User: The target is a two-component response regulator from Gammaproteobacteria: MRSKLLIVEGNQDIAGILADYFEVQGAEVDFATNGELGFKLALESNFDAIILDLMLPKMDGLSVAKELRKQGCTTPILMLTALDDKQDLLNGFESGADDYLAKPFDLDVLNARISALIKRQQGRRSLRHIKIRQPRVKHG

The starting binder is a nanobody: QVQLVESGGGLVRTGGSLRLSCAASGSINSSYLTKWYRQAPGLQREWIATIYFGGRKDYASSVEGRFTGSRENEETVYLYLNNLEPEDTAVYYCEVVDVSSDTSYWGQGTQVTVSS

Predicted complex (target, then binder):
């Protein structure tokens, strides 16, 4: 019902618009302004999905996705990019991202893709015997 | 394709209040935000507030608690300036940003002057 999202985005305007949009939708939103902080937060808290910009300070979005998967994080990742090259899309999927959306983007399309990723992950959890871990909510 | 008109500036005494307006002509939706800046004589332009379409607001620490932004409708955002001090004297600008396309539109500014 209430989704918890992590937005990893160095551009404060983009981060703010995403937060504004998803909070109106009833989501709880946390931010990271760079890849290193995004990586840390994604491991310390349970999120339903991560919106991850490709172009990040300190640690780029491809590296964040790869390192998260190396650590066993299965949280759905939607990659945002200003680049529309098909090679960037292929690199995104090889990094462990689950979906990829180029800028410019429509917020309703982004929401639909995030919702689909969350629903698919919830279906995956329903098909397995559930190990319920106490989720930790972080407030930024 | 977005044109902006700021208004509401003027001369006020210390402790006074003003309401600034940023009126946009053109289509505005949830991918747009309005930022307020000010530039005092001899100083760099300073970001002071961001007003989001959905109601989120962010303020610079220098104005938090005294300035309040609000969206009237798709076209118009207000900035209420309260408890004005001479240091608030500046030209105030609004910027409308389409975040999805990284496109900015600027107004020409409105002068606020706070007398002792």
């Amino acid at each position: 019902m209430r989704s918890k999202l992590l937005i990893v985005e160095g551009n404060q305007d983009i981060a703010g618009i995403l937060a504004d949009y998803f909070e109106v939708q009833g989501a709880e939103v946390d931010f990271a302004t760079n890849g290193e902080l995004g990586f840390k937060l994604a491991l310390e808290s349970n999120f339903d999905a991560i919106i991850l910009d490709l172009m990040l300070p300190k640690m780029d979005g491809l590296s964040v996705a790869k390192e998260l998967r190396k650590q066993g994080c299965t949280t759905p990742i939607l990659m945002l990019t200003a680049l529309d090259d098909k090679q960037d899309l292929l690199n995104g999927f090889e990094s462990g991202a689950d979906d990829y959306l180029a800028k410019p983007f429509d917020l309703d399309v982004l929401n639909a893709r995030i919702s689909a990723l969350i629903k698919r992950q919830q279906g995956r959890r329903s098909l397995r015997h559930i190990k319920i871990r106490q989720p930790r909510v972080k407030h930024g | 394709q977005v044109q902006l008109v700021e208004s509401g500036g003027g001369l006020v005494r210390t402790g006074g209040s003003l309401r600034l307006s940023c009126a946009a002509s053109g289509s505005i939706n949830s991918s747009y935000l309005t930022k307020w800046y000010r530039q005092a004589p001899g100083l760099q332009r300073e970001w002071i507030a961001t007003i989001y379409f959905g109601g989120r607001k962010d303020y610079a620490s220098s104005v938090e608690g005294r300035f309040t932004g609000s969206r009237e409708n798709e076209e118009t955002v207000y900035l209420y300036l309260n408890n004005l001090e001479p240091e608030d004297t500046a030209v105030y600008y609004c910027e409308v940003v389409d975040v999805s396309s990284d496109t900015s539109y600027w107004g020409q500014g409105t002068q606020v002057t706070v007398s002792s």

Where do they meet?

Advisor: Mostly along a target helix. With each chain numbered sequentially, binder Leu33 and Lys35 in CDR1 meet target Asp13, CDR2 gathers around target Asp20, and binder Val99 in CDR3 covers target Ile14 and Ile17. All structures, and all verdicts on binding, are computed rather than measured. Each step is compared with the baseline, the best design so far.

User: Binder Lys35 forms a salt bridge with target Asp13, and Gly54 a backbone hydrogen bond to target Asp20. Do K35Y and G54Y make the association less stable?

Advisor: Yes, it is predicted to be far less stable, and no reliable pose emerges. Losing the salt bridge may contribute, though the two substitutions cannot be separated.

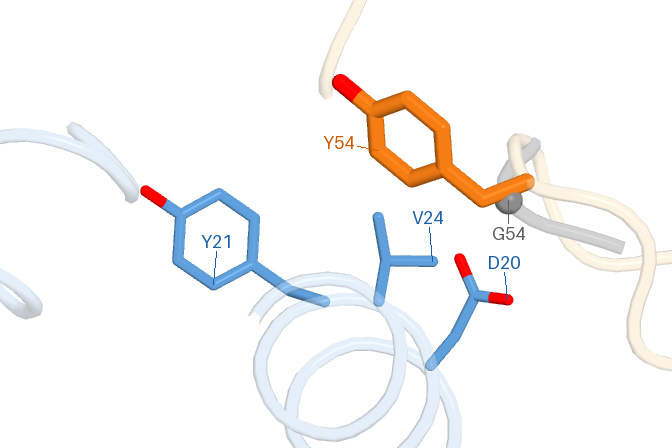
G54Y overlaid on the earlier pose, with the old residue gray, the new orange, and target Asp20, Tyr21 and Val24 blue. Here and below, any dashes link polar atoms that lie close in one sampled model; the text follows the consensus of the predictions, so the two can differ.

User: Binder Phe53 grazes target Asp20, while binder Arg56 contacts target Asp20 and Phe31 and pairs with Glu23. What are F53W and R56N likely to do to binding?

Advisor: They are predicted to diminish it. Binder Trp53 remains peripheral, Asn56 loses target Phe31 and trades the salt bridge for a hydrogen bond, and binder Gly55 loses its bond to target Asp20. Asparagine may lack the necessary reach and charge.

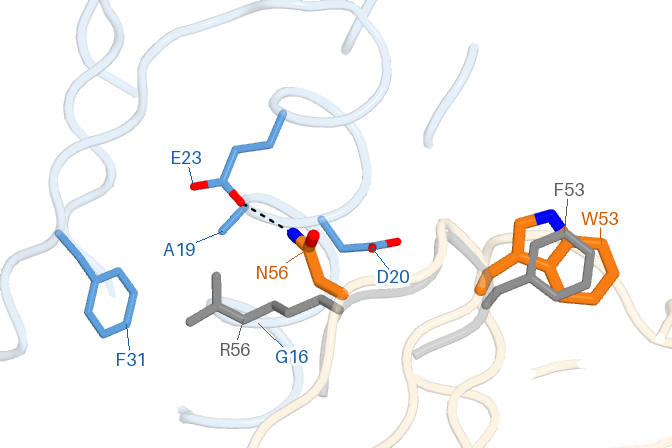
R56N and F53W with target Asp20, Glu23 and Phe31.

User: Binder Leu33 rests against target Asp13 and Ile17, and Phe53 skims target Asp20. Are L33K and F53Y favourable or unfavourable?

Advisor: Strongly unfavourable in the prediction, with no dependable pose. A charge beside the hydrophobic target Ile17 could be costly, but neither substitution is tested alone.

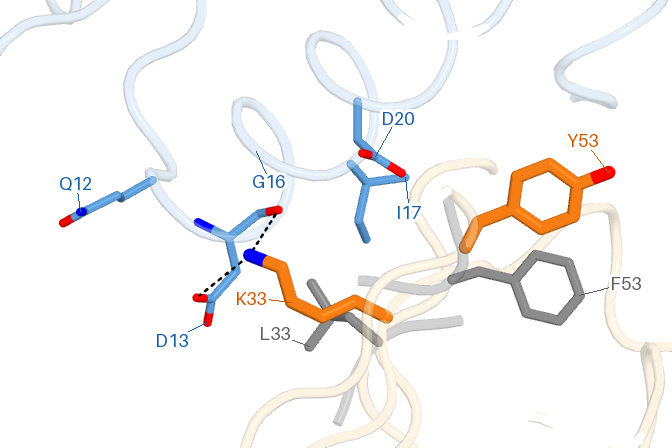
L33K and F53Y with target Asp13, Ile17 and Asp20.

User: Binder Val99 touches target Asp13, Ile14 and Ile17, while Ser101 brushes target Pro104. Would V99D with S101F disrupt binding?

Advisor: Yes, modelled binding suffers. Binder Asp99 only grazes target Pro104, while Phe101 takes up target Ile14, Ile17 and Phe105. A carboxylate probably suits this nonpolar patch poorly, and the new ring does not appear to compensate.

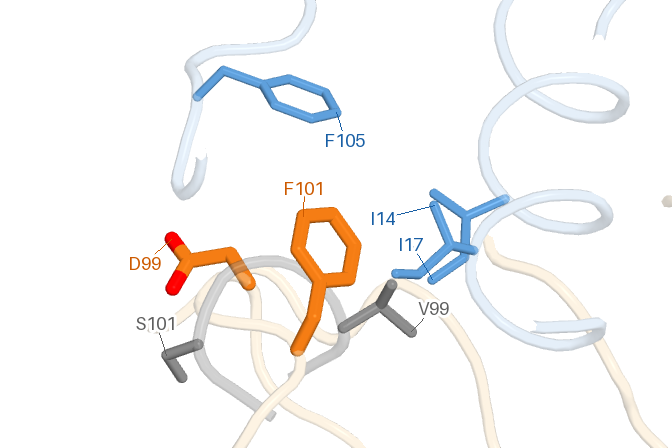
V99D and S101F with target Ile14, Ile17 and Phe105, the old binder overlaid on the new pose.

User: Binder Tyr52 lies across target Gly16, Ile17 and Asp20, and Arg56 pairs with target Glu23. Is Y52S with R56N predicted to improve on the baseline?

Advisor: No, it is a large setback, without a trustworthy pose. Shortening both side chains presumably removes much of CDR2's contact surface.

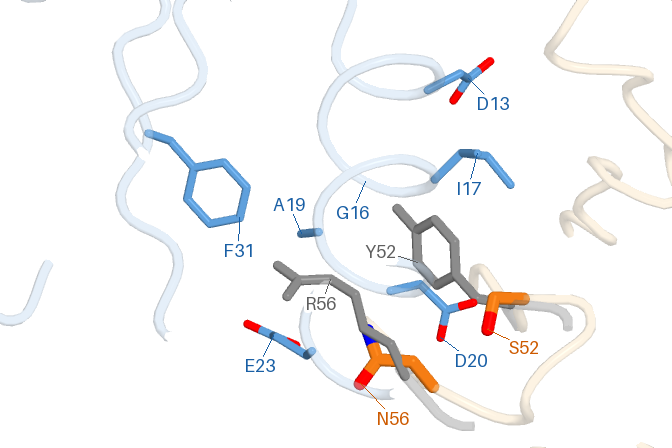
Y52S and R56N overlaid on the earlier pose, with target Gly16, Ile17, Asp20 and Glu23.

User: Binder Ser101 hardly reaches target Pro104. Does S101Q weaken or strengthen the grip?

Advisor: Neither, the predicted grip is essentially unchanged. Glutamine makes the same marginal contact, so its extra length seems to add nothing. Serine stays.

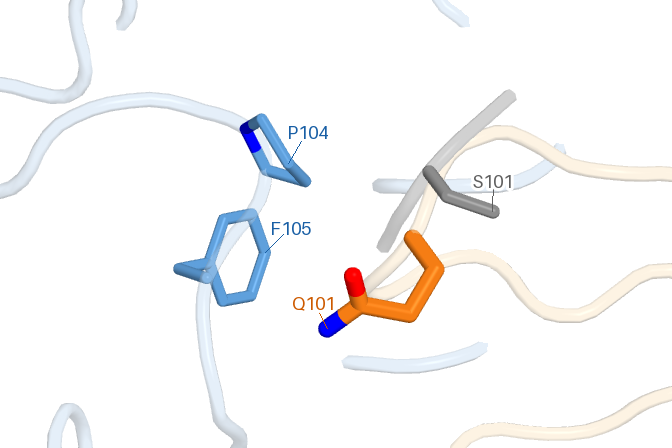
S101Q with target Pro104 and Phe105.

User: Binder Arg56 engages target Asp20, Glu23 and Phe31. Does R56I make the association less stable?

Advisor: Yes, the computed association is far less stable, with no credible pose. This single substitution shows that the position matters, probably because arginine offers both a long stem for packing and a positive tip for the acidic surface.

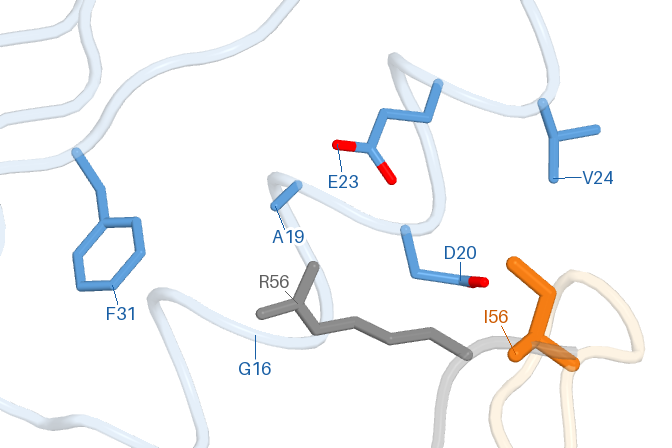
R56I with target Asp20, Glu23 and Phe31.

User: Binder Gly54 offers just a backbone hydrogen bond to target Asp20. What is G54L likely to do?

Advisor: It is expected to enhance binding. Leu54 keeps that bond and nestles against target Asp20, Tyr21 and Val24, while binder Phe53 gains a backbone bond to target Asp20. Leucine apparently covers nonpolar surface that glycine leaves bare. G54L enters the baseline.

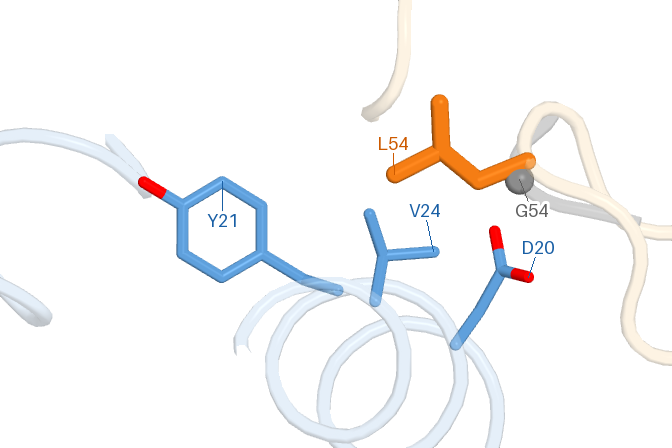
G54L with target Asp20, Tyr21 and Val24.

User: Binder Leu33 contacts target Asp13 and Ile17, and Ser101 skims target Pro104. Are L33A and S101R favourable or unfavourable?

Advisor: Favourable, by prediction, and both are carried forward. Ala33 retains target Ile17, and Arg101 still only skims target Pro104. Binder Lys35 and Val97 gain packing against target Asp13 as binder Val99 loses it. A smaller residue at 33 may let its neighbours settle closer, though the credit could belong to either substitution.

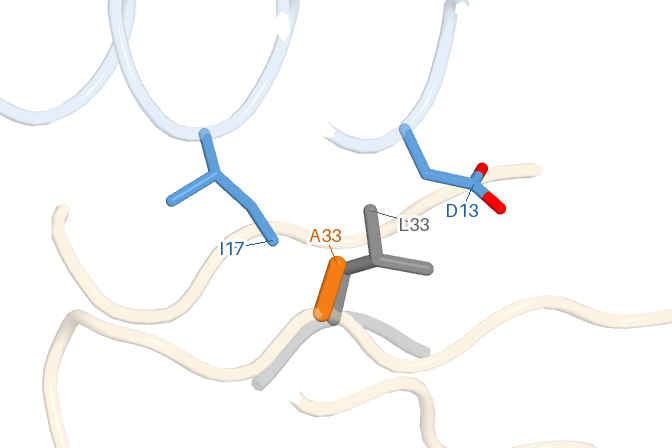
L33A with target Asp13 and Ile17.

User: Binder Ser30 lightly touches target Ile17, Tyr21 and Leu107, and Gly55 bonds through its backbone to target Asp20. Would S30P with G55R disrupt binding?

Advisor: No, predicted binding looks undisturbed. Binder Pro30 stays marginal, Arg55 keeps the bond and reaches target Val24, and binder Val99 regains target Asp13. These added contacts bring no evident benefit, so the baseline stands.

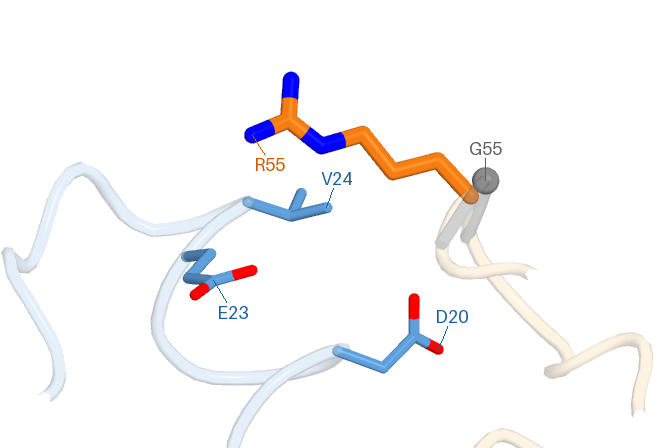
G55R with target Asp20, Glu23 and Val24.

User: Binder Arg101 only brushes target Pro104. Is R101F predicted to be an improvement?

Advisor: No, a step backward. The pose shifts and Phe101 grazes target Ile14. Binder Tyr32 gains target Ile17 and Leu107, but binder Val99 loses target Ile14. The ring may unsettle the neighbouring packing while contributing little itself.

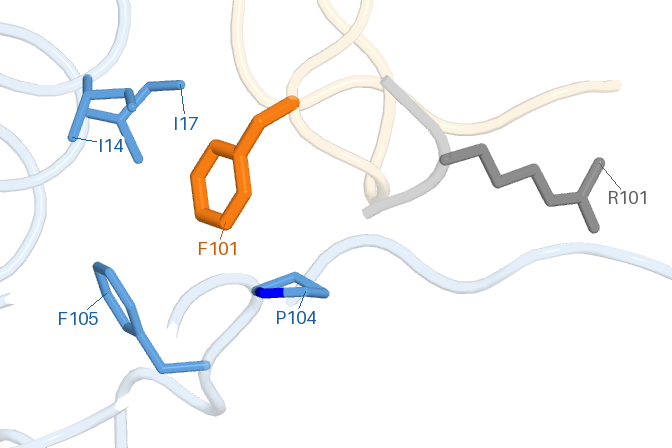
R101F with target Ile14, Pro104 and Phe105, the old binder overlaid on the new pose.

User: Binder Tyr32 skims target Ile17, while Val99 sits on target Ile14 and Ile17. Do Y32T and V99I weaken or strengthen the grip?

Advisor: They strengthen the modelled grip, and both join the baseline. Binder Thr32 stays peripheral, while Ile99 keeps both target isoleucines and adds target Phe105. Its extra carbon plausibly fills the hydrophobic patch better, although that effect is not isolated.

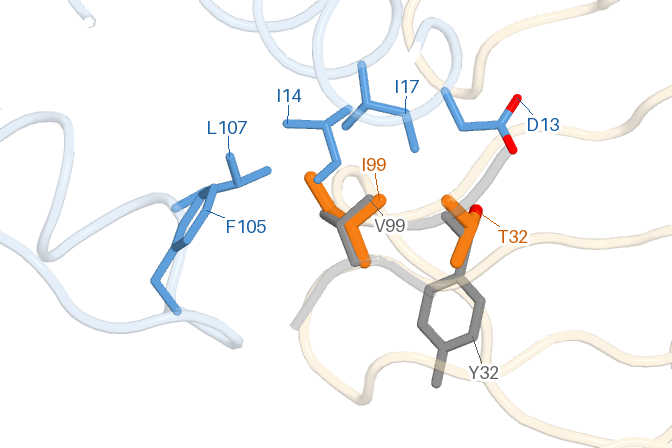
V99I and Y32T with target Ile14, Ile17 and Phe105.

User: Binder Ile99 covers target Ile14, Ile17 and Phe105, and Arg101 grazes target Pro104. Do I99R and R101K make the association less stable?

Advisor: Yes, much less stable in the prediction. Binder Arg99 keeps those partners, adds target Leu107 and hydrogen bonds to the target's Phe105 backbone, while binder Lys101 makes no lasting contact. The baseline's contacts from binder Ser31 to target Leu107 and binder Asp102 to target Pro104 disappear. Placing a charge among nonpolar residues may cost more than the new bond repays.

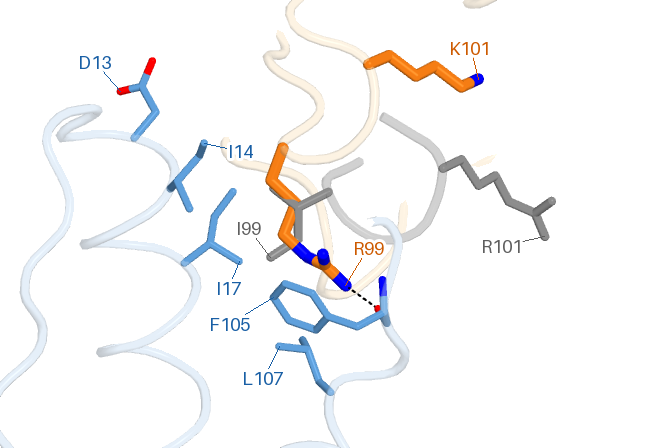
I99R and R101K with target Ile14, Ile17, Phe105 and Leu107.

User: Binder Tyr52 spans target Gly16, Ile17 and Asp20, and Phe53 has a backbone bond to target Asp20. What are Y52F and F53L likely to do?

Advisor: They are expected to diminish binding. Binder Phe52 keeps the same partners, but Leu53 loses the bond and binder Ser31 leaves target Leu107. Either the missing hydroxyl or an altered loop shape could be responsible.

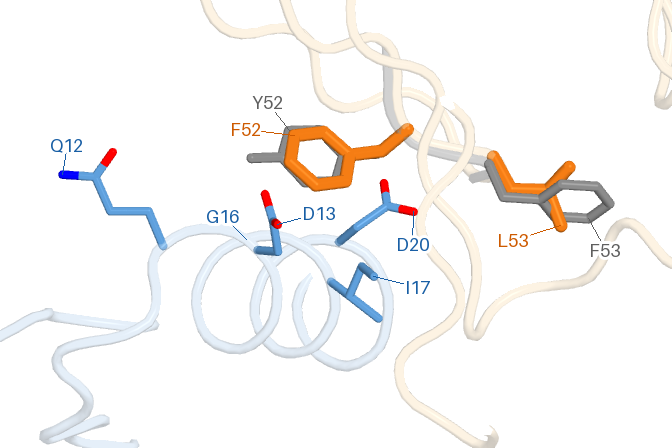
Y52F and F53L with target Gly16, Ile17 and Asp20.

User: Binder Ala33 touches target Ile17, and Ile99 covers target Ile14, Ile17 and Phe105. Are A33N and I99V favourable or unfavourable?

Advisor: Unfavourable, as computed. Asn33 keeps target Ile17 and hydrogen bonds to target Asp13, but Val99 falls short of target Phe105. Lost hydrophobic contact, extra bulk at 33, or both may outweigh the new bond.

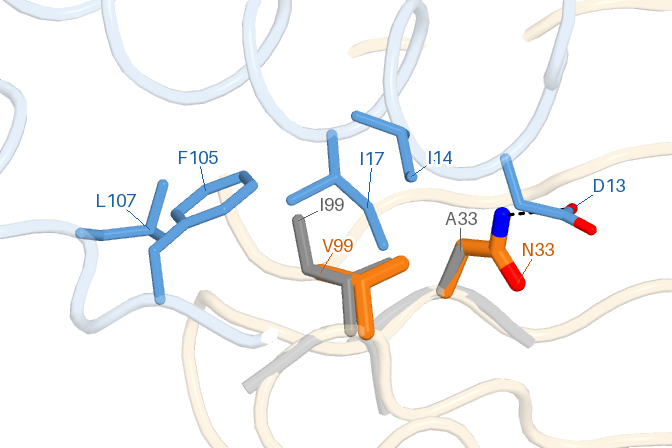
I99V and A33N with target Asp13, Ile17 and Phe105.

User: Binder Tyr52 rests on target Gly16, Ile17 and Asp20, and Arg101 brushes target Pro104. Would Y52W with R101I disrupt binding?

Advisor: Yes, predicted binding is badly disrupted. Trp52 exchanges target Asp20 for Asp13, while binder Ile101 stays marginal. Binder Arg56 gains a bond to the target's Gly16 backbone, but binder Phe53 and Gly55 lose theirs to target Asp20, and Leu54 loses target Tyr21. The larger ring may be displacing CDR2.

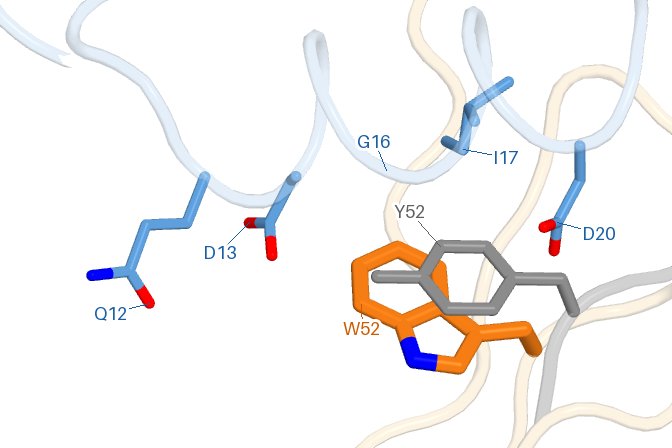
Y52W with target Asp13, Gly16, Ile17 and Asp20.

User: Binder Ser31 meets target Leu107, and Tyr52 spans target Gly16, Ile17 and Asp20. Is S31T with Y52F predicted to improve on the baseline?

Advisor: No, it falls behind. Both new residues keep their partners, yet binder Ile99 loses target Phe105 and binder Asp102 loses target Pro104. The local contacts do not explain this. Both variants carrying Y52F fare worse, which suggests a role for the hydroxyl without proving it.

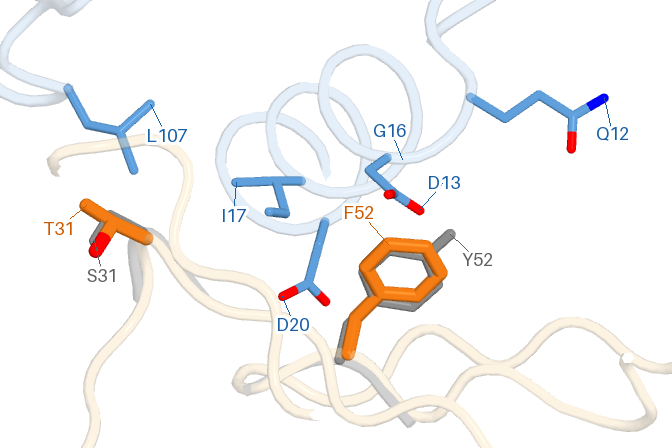
Y52F and S31T with target Gly16, Ile17, Asp20 and Leu107.

User: Binder Ala33 sits against target Ile17. Does A33V weaken or strengthen the grip?

Advisor: It weakens the predicted grip. Val33 touches target Asp13 as well as Ile17, but binder Ser31 loses target Leu107. Even modest added bulk here seems to interfere with how CDR1 sits.

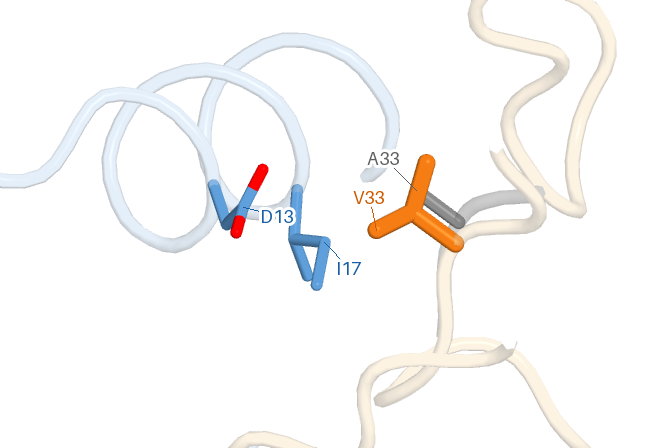
A33V with target Asp13 and Ile17.

User: Which design comes out best overall?

Advisor: The one carrying Y32T, L33A, G54L, V99I and S101R, which has a confidently modelled interface and is predicted to bind far better than the start: QVQLVESGGGLVRTGGSLRLSCAASGSINSSTATKWYRQAPGLQREWIATIYFLGRKDYASSVEGRFTGSRENEETVYLYLNNLEPEDTAVYYCEVVDISRDTSYWGQGTQVTVSS

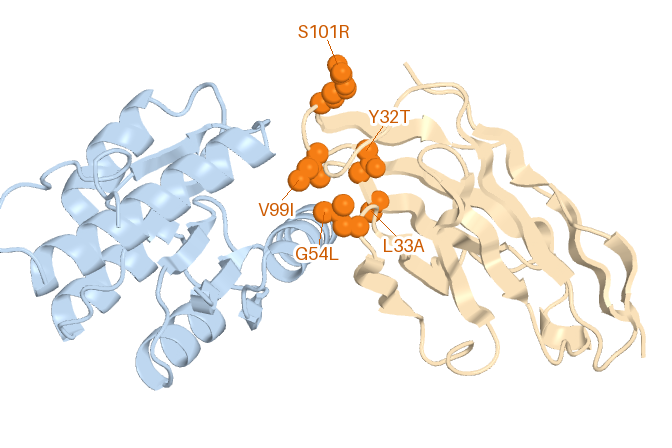
The final complex, with the target pale blue, the binder pale orange and the substituted side chains as orange spheres.

User: What does this target want from a binder?

Advisor: The predictions favour positive partners for its acidic residues: binder Lys35 for target Asp13 and, with more direct evidence, binder Arg56 for target Glu23. They also favour tyrosine at binder position 52, lying over target Gly16 and Ile17, with the backbone of binder residues 53 to 56 hydrogen bonded to target Asp20.

On the nonpolar surfaces they prefer aliphatic side chains, with binder Leu54 on target Tyr21 and Val24, and binder Ile99 on target Ile14, Ile17 and Phe105. Binder position 33 does best small, as alanine.

Designs are predicted to fare worse with a charge at binder position 99, more bulk at 33, phenylalanine at 101, or replacements for Tyr52 or Arg56, though several of these lessons rest on paired substitutions. An added contact is no guarantee of better predicted binding, especially when it costs contacts elsewhere.